Antibody variants against the putative DNA-binding transcriptional regulator AlpA

The starting design is an antibody Fv that sits across a helix of AlpA and the loop that follows it. Every structure and outcome here is a computed prediction, and none has been tested by experiment.

Target sequence: MQNQHDSLLRLPEVLALIPVSRATWYAGMKEGRYPAPVSLGPRCVAWRASEIQQIVSRGASDTSCAN

Starting design: VH: QVQLVQSGAEVKKPGASVKVSCKASGYTFTKHSIHWVRQAPGQGLEWMGRILPDRGTTKYAPRLQDRVTMTRDTSTSTVYMELSSLRSEDTAVYYCARLGVDEEDDTAYWGQGTTVTVSS VL: DVVMTQSPLSLPVTLGQPASISCKSSQSLDQGPGDTSLNWFQQRPGQSPRRLIYEASNRASGVPDRFSGSGSGTDFTLKISRVEAEDVGVYYCMQDTIYSITFGQGTRLEIK

In silico complex, binder last:
Amino acid sequence: MQNQHDSLLRLPEVLALIPVSRATWYAGMKEGRYPAPVSLGPRCVAWRASEIQQIVSRGASDTSCAN
Amino acid sequence: QVQLVQSGAEVKKPGASVKVSCKASGYTFTKHSIHWVRQAPGQGLEWMGRILPDRGTTKYAPRLQDRVTMTRDTSTSTVYMELSSLRSEDTAVYYCARLGVDEEDDTAYWGQGTTVTVSS
Amino acid sequence: DVVMTQSPLSLPVTLGQPASISCKSSQSLDQGPGDTSLNWFQQRPGQSPRRLIYEASNRASGVPDRFSGSGSGTDFTLKISRVEAEDVGVYYCMQDTIYSITFGQGTRLEIK
């Protein structure tokens, strides 16, 4: 896990880690909640795994979302 | 109900700065970006940038990025837009707006607008 | 920056007749399957803008069904099937890709 180089994830892999709809992911990017992708070419984008893991870690540590 | 209330009209001289506030209510302030859009008299809409209040991250229109600064105060649910080195061309109505669409809410919410007049 | 070009800029229409407004972008607005970053806004005289259409063709809540949006890629159309007096105002297309937001110049709809 932590012994790998930073990798690039395509959208299905991102959504497997952050289980929101595709529409929600795109809306979040437009709003700045989610990171912008890295371009791999025309109409081909990916996200850095480290940036996705940061989102996972923030969500996992947020225990203040009580009543 | 979602509401965005802006500070009052401003009259400025060229070279000065202006700071407009936008107080948000009726939703979770940190979950939605606030955009700033201006409209010069008789002209169309121009996007200036946005701020996501969660961590204060910003994105600015390239034309304005040297002169615009957006900040927020989460304790008062207020965003601020500051435009420096004012010119007569900056005379406009300045709007704050929540423009994001999600599965539960597709409504755009706009402040009432703040008139900024730049005159010598 | 993505340039948004509307036509016509002035649109006189007879009450009860259809209206059609074109918007063209300098770059494709398709961001993925079912995700086209094109919106239509209406600004009535003296009012703040109101969203009519998002994602090229989805009508926003509370918007009458006489409004419809279509198009993909770089070419988009807003249609009003039967113009009513309350439809007077300026109509803007807006792209909201993840990189920026830009508006078209606006189309002023008037009753002739």

Numbering runs sequentially along each chain, and binder residues are marked VH or VL. On the heavy side, VH S33, H35 and R50 gather around target E31, while VH L52 lies against target loop residues G32 and R33. On the light side, VL D35, S37 and D96 meet target K30, and VL Q31 and D35 rest on target Y26. VL I98 covers target M29, K30, A36 and P37.

1. What does VH S33->N do, given that this CDR-H1 serine lies against target E31 and hydrogen bonds with it? The variant scores below the start, which remains the running best. It cannot be placed reliably on the target, so its contacts are unknown, but asparagine may fit poorly where serine sits so closely.

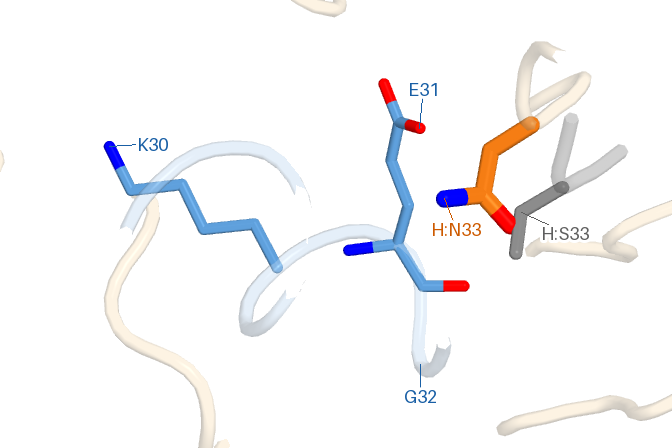
VH S33->N is shown by target K30, E31 and G32, with the old side chain gray, the new one orange and target residues blue. In every panel, a dashed line is a polar contact in that particular model; a bond that most other predictions lack is treated as absent in the text.

2. VL Q31 in CDR-L1 touches target Y26 and hydrogen bonds to it through its own backbone, so how does VL Q31->I fare? It ranks about level and is not kept. Isoleucine still touches the tyrosine but lacks the hydrogen bond, and nonpolar contact may make up the difference.

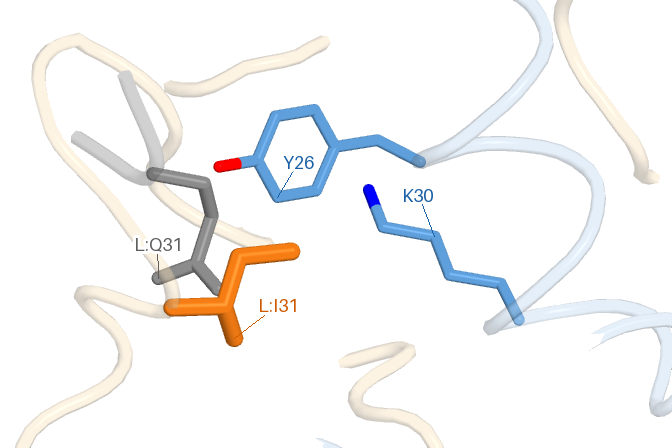
VL Q31->I is shown with target Y26 and K30.

3. What happens when VH T57->N, at a threonine that grazes target G32, comes with VL S37->D, at a serine that hydrogen bonds to target K30? The pair is predicted to strengthen binding and becomes the running best. VH N57 hydrogen bonds to the backbone of target G32. VL D37 forms a salt bridge with target K30 and hydrogen bonds to target Y26, which loses its bond to VL Q31. Either swap could be responsible, since both add a plausible polar interaction.

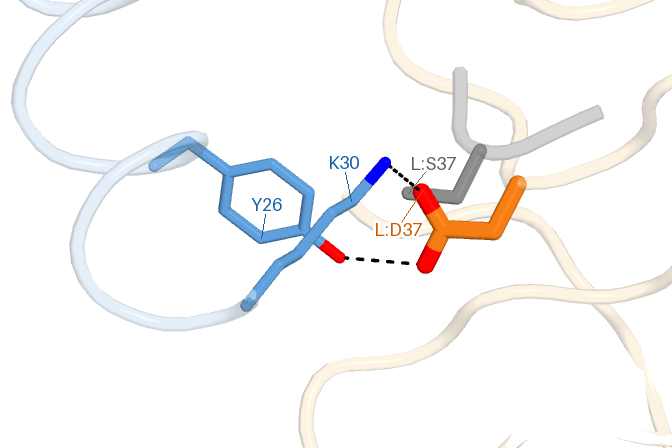
VL S37->D is shown beside target Y26 and K30.

4. In the running best, VL D35 in CDR-L1 makes a salt bridge with target R22. How does VL D35->M compare? It ranks higher and is carried forward. Methionine lies along target R22 and Y26, which suggests that this face of the helix, with its aromatic ring and the arginine's hydrocarbon stem, suits a flexible nonpolar side chain better than a charge.

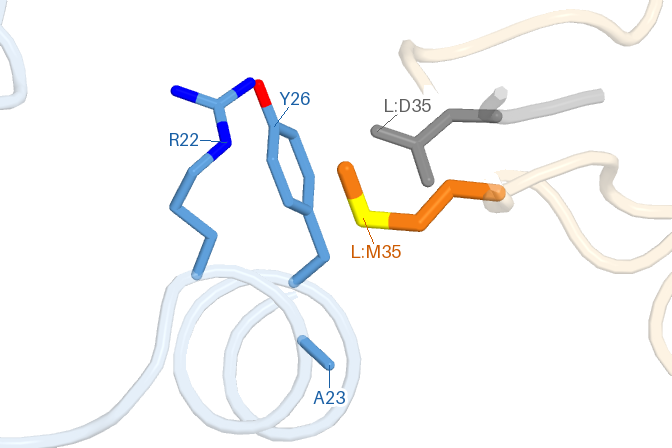
VL D35->M is shown with target R22, A23 and Y26.

5. What comes of VL D37->T, where the aspartate pairs with the charge of target K30? The result is a predicted loss, so aspartate stays. Threonine only brushes the lysine, and VH R50 loses a hydrogen bond to that residue's backbone. The missing salt bridge is the likeliest cause.

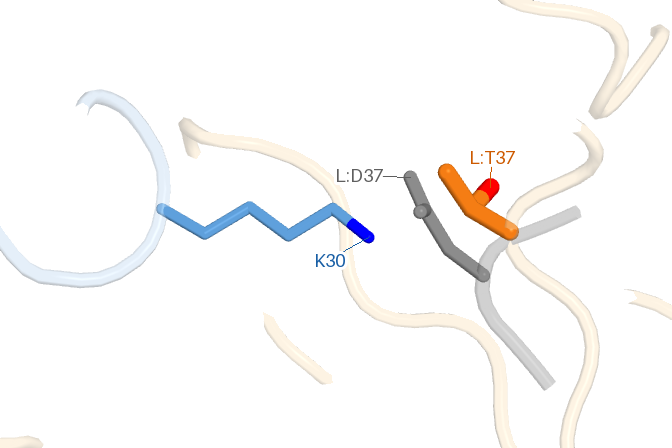
VL D37->T is shown next to target K30.

6. VH R50 hydrogen bonds to the backbone of target K30 and leans on target E31, while VL D96 makes a salt bridge with the same lysine. How do VH R50->L and VL D96->S do together? The variant scores far below the running best and has no dependable placement. Both swaps remove a charged partner of the helix's end, but this variant alone cannot divide the cost between them.

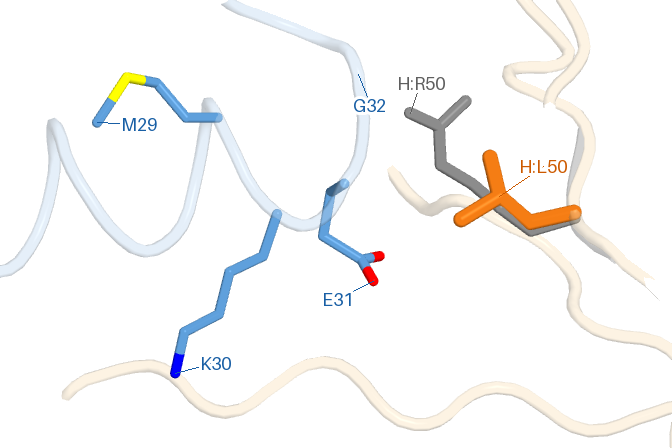
VH R50->L is shown with target M29, K30, E31 and G32, the variant laid onto the earlier design's pose.

7. VL T97 in CDR-L3 makes only glancing contact with target K30, so what follows from VL T97->W? It brings a large predicted loss. Tryptophan reaches target M29 and P37, but the binder shifts: VH H35 loses its hydrogen bond to target E31, and VH R50 loses its contacts with target K30 and E31. The bulky ring seems to win its contacts by displacing more valuable ones.

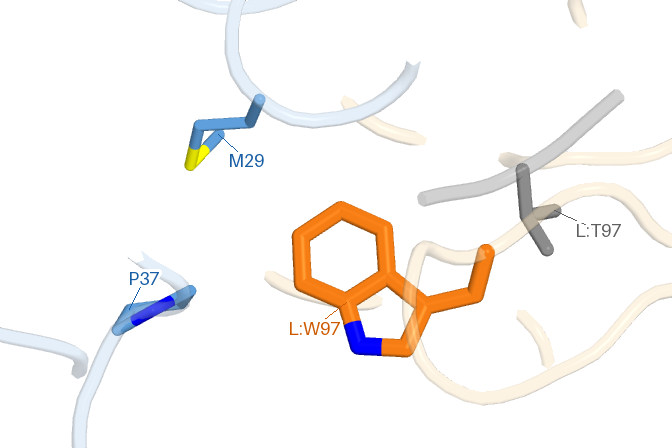
VL T97->W is shown with target M29 and P37.

8. How does VL D96->E, which keeps the charge and adds a carbon, affect a position that lies against target K30 in a salt bridge? It is predicted to weaken binding. Glutamate still touches the lysine, but loses the salt bridge and comes near the negative charge of target E31. With opposite charges adjacent on the target, reach appears to matter as well as sign.

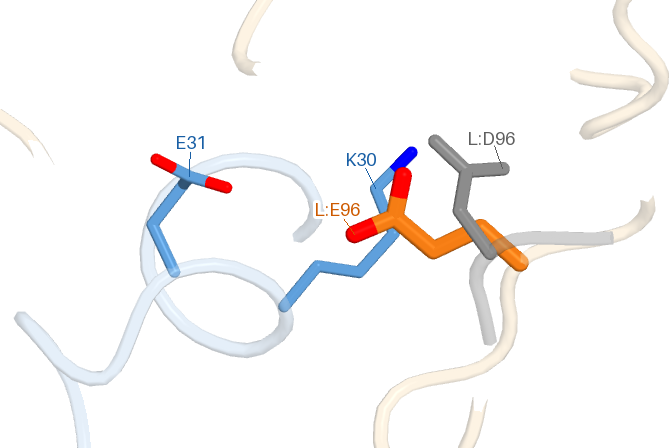
VL D96->E is shown beside target K30 and E31.

9. What does VH R50->L do alone, replacing the CDR-H2 arginine that meets the backbone of target K30 and lies against target E31? It ranks far lower, again without a trustworthy placement. This swap is thus enough for a large loss, and the effect of VL D96->S remains unknown. Leucine probably lacks the length and hydrogen bond donors that the site calls for.

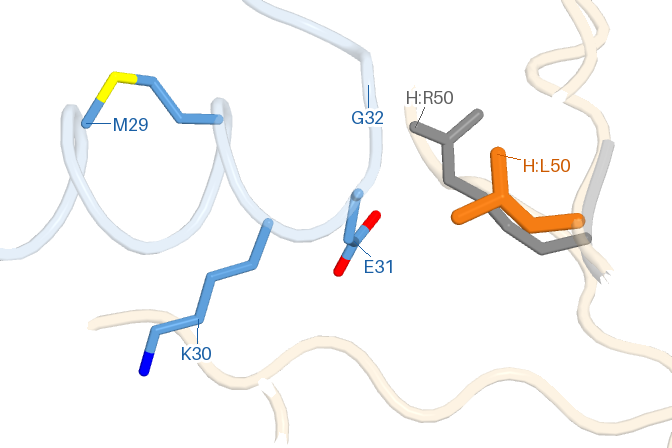
VH R50->L is shown near target M29, K30, E31 and G32.

10. VH D54 in CDR-H2 has no consistent contact with the target, so where does VH D54->S rank? It comes out about even and is not adopted. Serine skims target D62, and neighboring VH R55 gains a salt bridge with that residue. The new pairing brings no evident benefit, perhaps because water competes for such charges.

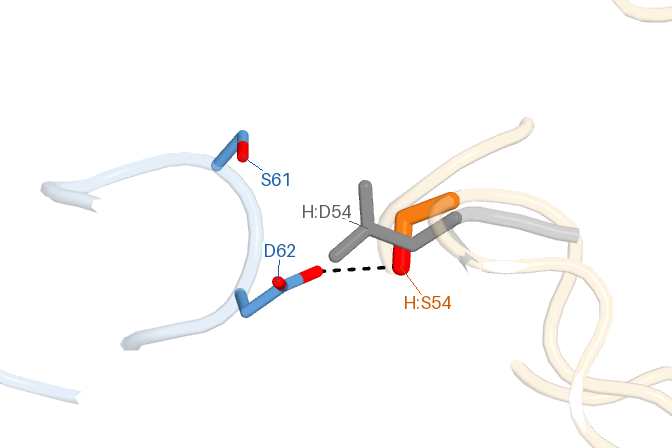
VH D54->S is shown with target S61 and D62.

11. VH R55 hydrogen bonds to the backbone of target G32 and lies against the likewise positive target R58. What is the effect of VH R55->Y? Predicted binding is essentially unchanged, and arginine stays. Tyrosine keeps the contact with target R58 while dropping both the charge repulsion and the hydrogen bond, changes that may cancel.

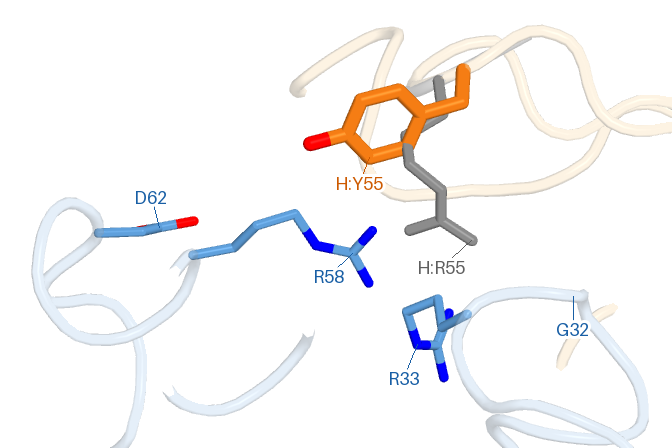
VH R55->Y is shown among target G32, R33, R58 and D62.

12. What about VH V101->D, at a CDR-H3 valine that just reaches target A27? The variant scores below the running best. Aspartate forms a salt bridge with target R33, and VL M35 gains contact with target A23. However, VL E55 loses its salt bridge with target K30, and VL I98 leaves target A36. The new charge pair is apparently worth less than what is given up.

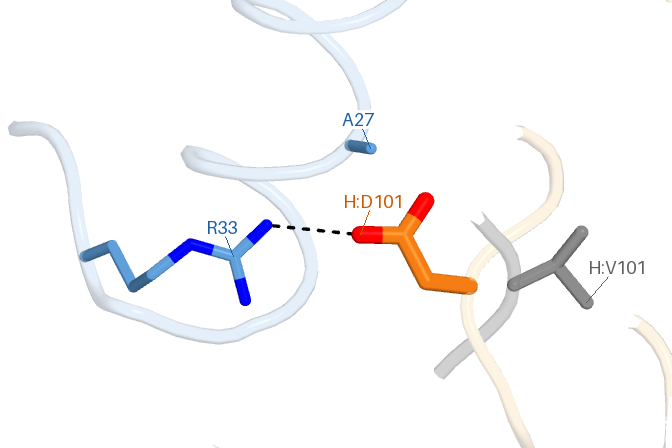
VH V101->D is shown with target A27 and R33.

13. How does VH S33->K fare, putting a long positive side chain in place of the serine that hydrogen bonds with the acidic target E31? It is predicted to weaken binding greatly. Lysine touches target K30 and E31 and bonds to the backbone of the former, but the binder moves. VH H32 now bonds to target E31 in place of VH H35, and VH R50 loses its hold on both target residues. There is probably no room for lysine in the original arrangement.

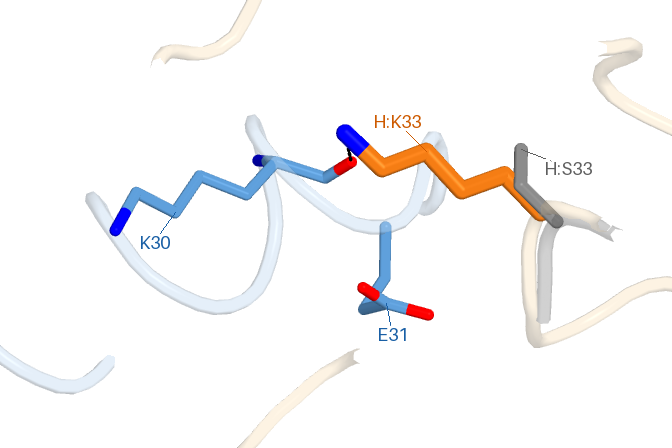
VH S33->K is shown with target K30 and E31, the old binder laid onto the new pose.

14. And what of VH S33->G, which removes the side chain that nestles against target E31 and bonds to its backbone? This variant ranks far lower, with no reliable bound arrangement. Crowding cannot explain a loss with glycine. Taken with asparagine and lysine, it suggests that serine is valued for both its small size and its hydroxyl.

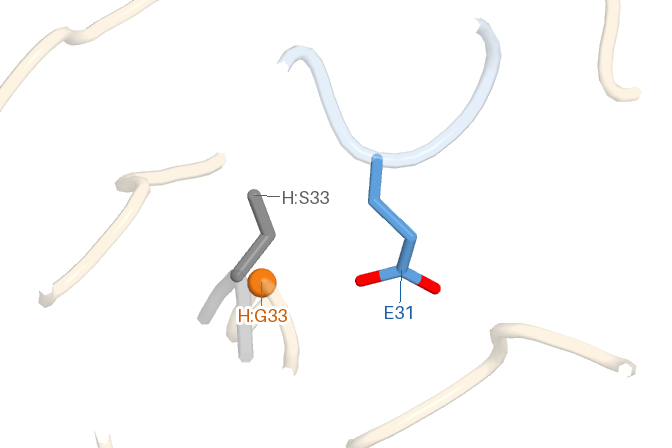
VH S33->G is shown beside target E31.

15. VH L52 in CDR-H2 rests against target G32 and R33, so what does VH L52->N bring? It gives a predicted gain and joins the running best. Asparagine still touches target G32 and adds a hydrogen bond to the backbone of target E31. Bonds from VH K31 to target R33 and from VH R50 to the backbone of target K30 disappear, so the short amide's fit to the target backbone seems to outweigh them.

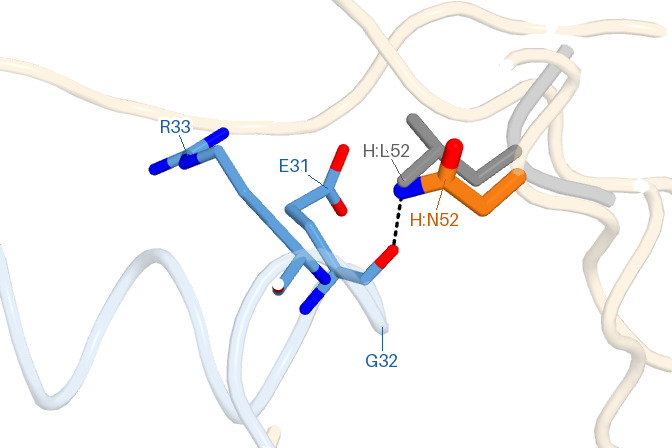
VH L52->N is shown with target E31, G32 and R33.

16. What results from VL T97->N, at the threonine that lightly touches target K30? The variant scores above the running best and replaces it. Asparagine touches the lysine just as lightly, so the contacts do not explain the gain.

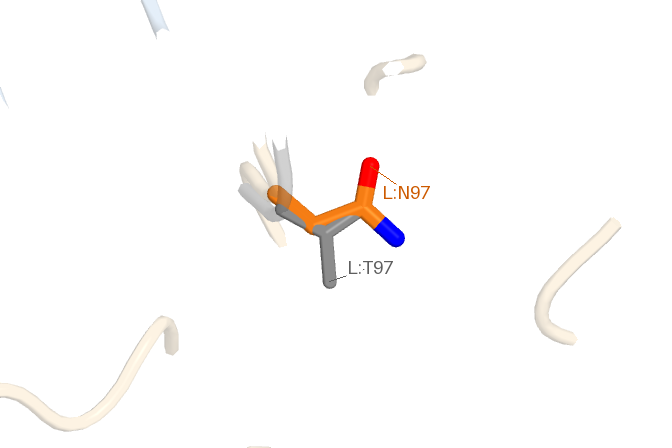
VL T97->N is shown with no target residue close enough to draw.

17. VH G100 in CDR-H3 scarcely meets target E31, so how does VH G100->Y turn out? It ranks about the same, and glycine stays. Tyrosine lies against target E31, and VH R50 regains its bond to the backbone of target K30. There seems to be space for a ring here, though filling it earns no clear advantage.

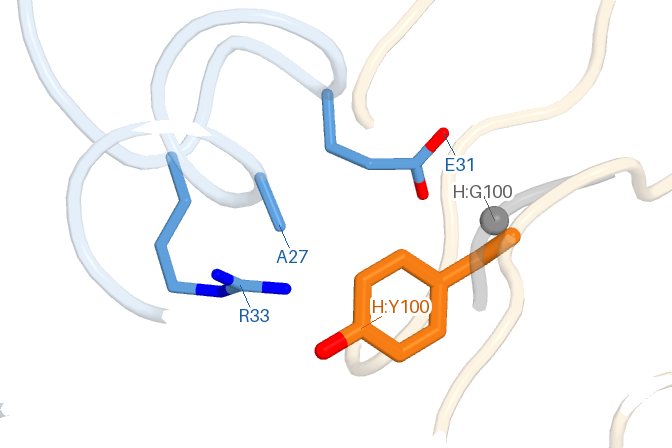
VH G100->Y is shown with target A27, E31 and R33.

The best design overall is variant 16, which carries VH L52->N and T57->N with VL D35->M, S37->D and T97->N. It ranks far higher than the start, and its interface is predicted with moderate confidence.

Final design: VH: QVQLVQSGAEVKKPGASVKVSCKASGYTFTKHSIHWVRQAPGQGLEWMGRINPDRGNTKYAPRLQDRVTMTRDTSTSTVYMELSSLRSEDTAVYYCARLGVDEEDDTAYWGQGTTVTVSS VL: DVVMTQSPLSLPVTLGQPASISCKSSQSLDQGPGMTDLNWFQQRPGQSPRRLIYEASNRASGVPDRFSGSGSGTDFTLKISRVEAEDVGVYYCMQDNIYSITFGQGTRLEIK

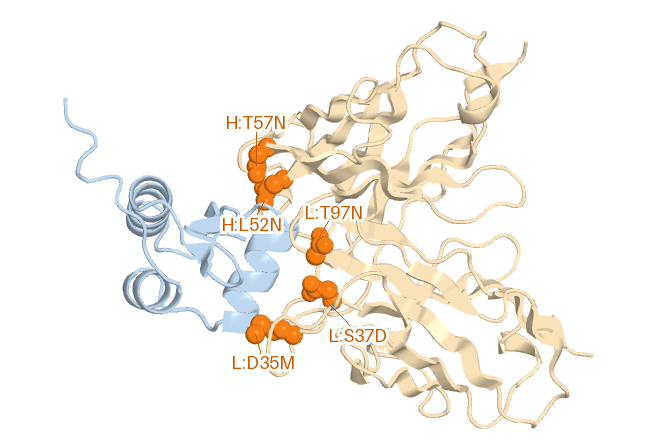
The whole final complex is shown with the target pale blue, the binder pale orange and the side chains that differ from the start as orange spheres.

The predictions favor a binder built around target K30 and E31 at the end of the helix. The lysine is best met by acidic side chains, here VL D37, E55 and D96, with aspartate preferred to threonine at VL 37 and to glutamate at VL 96. The target glutamate is held by the small, hydroxyl-bearing VH S33, the hydrogen bonding VH H35 and the long VH R50.

Around that center, the favored design has asparagines at VH 52 and 57 bonding to the backbone of target E31 and G32, though the swap at VH 57 is never tested alone. Nonpolar side chains cover the flanks, with VL M35 on target R22, A23 and Y26, and VL I98 on target M29 and P37. Asparagine is preferred at VL 97 for reasons that remain unclear, while the swaps tried at VL 31 and VH 54, 55 and 100 make little difference.

The predictions argue against enlarging or removing the side chain of VH S33, replacing VH R50 with leucine, and placing a bulky ring at VL 97 or aspartate at VH 101. In these models, a new contact does not pay when it disturbs the hold on the side chains of target K30 and E31.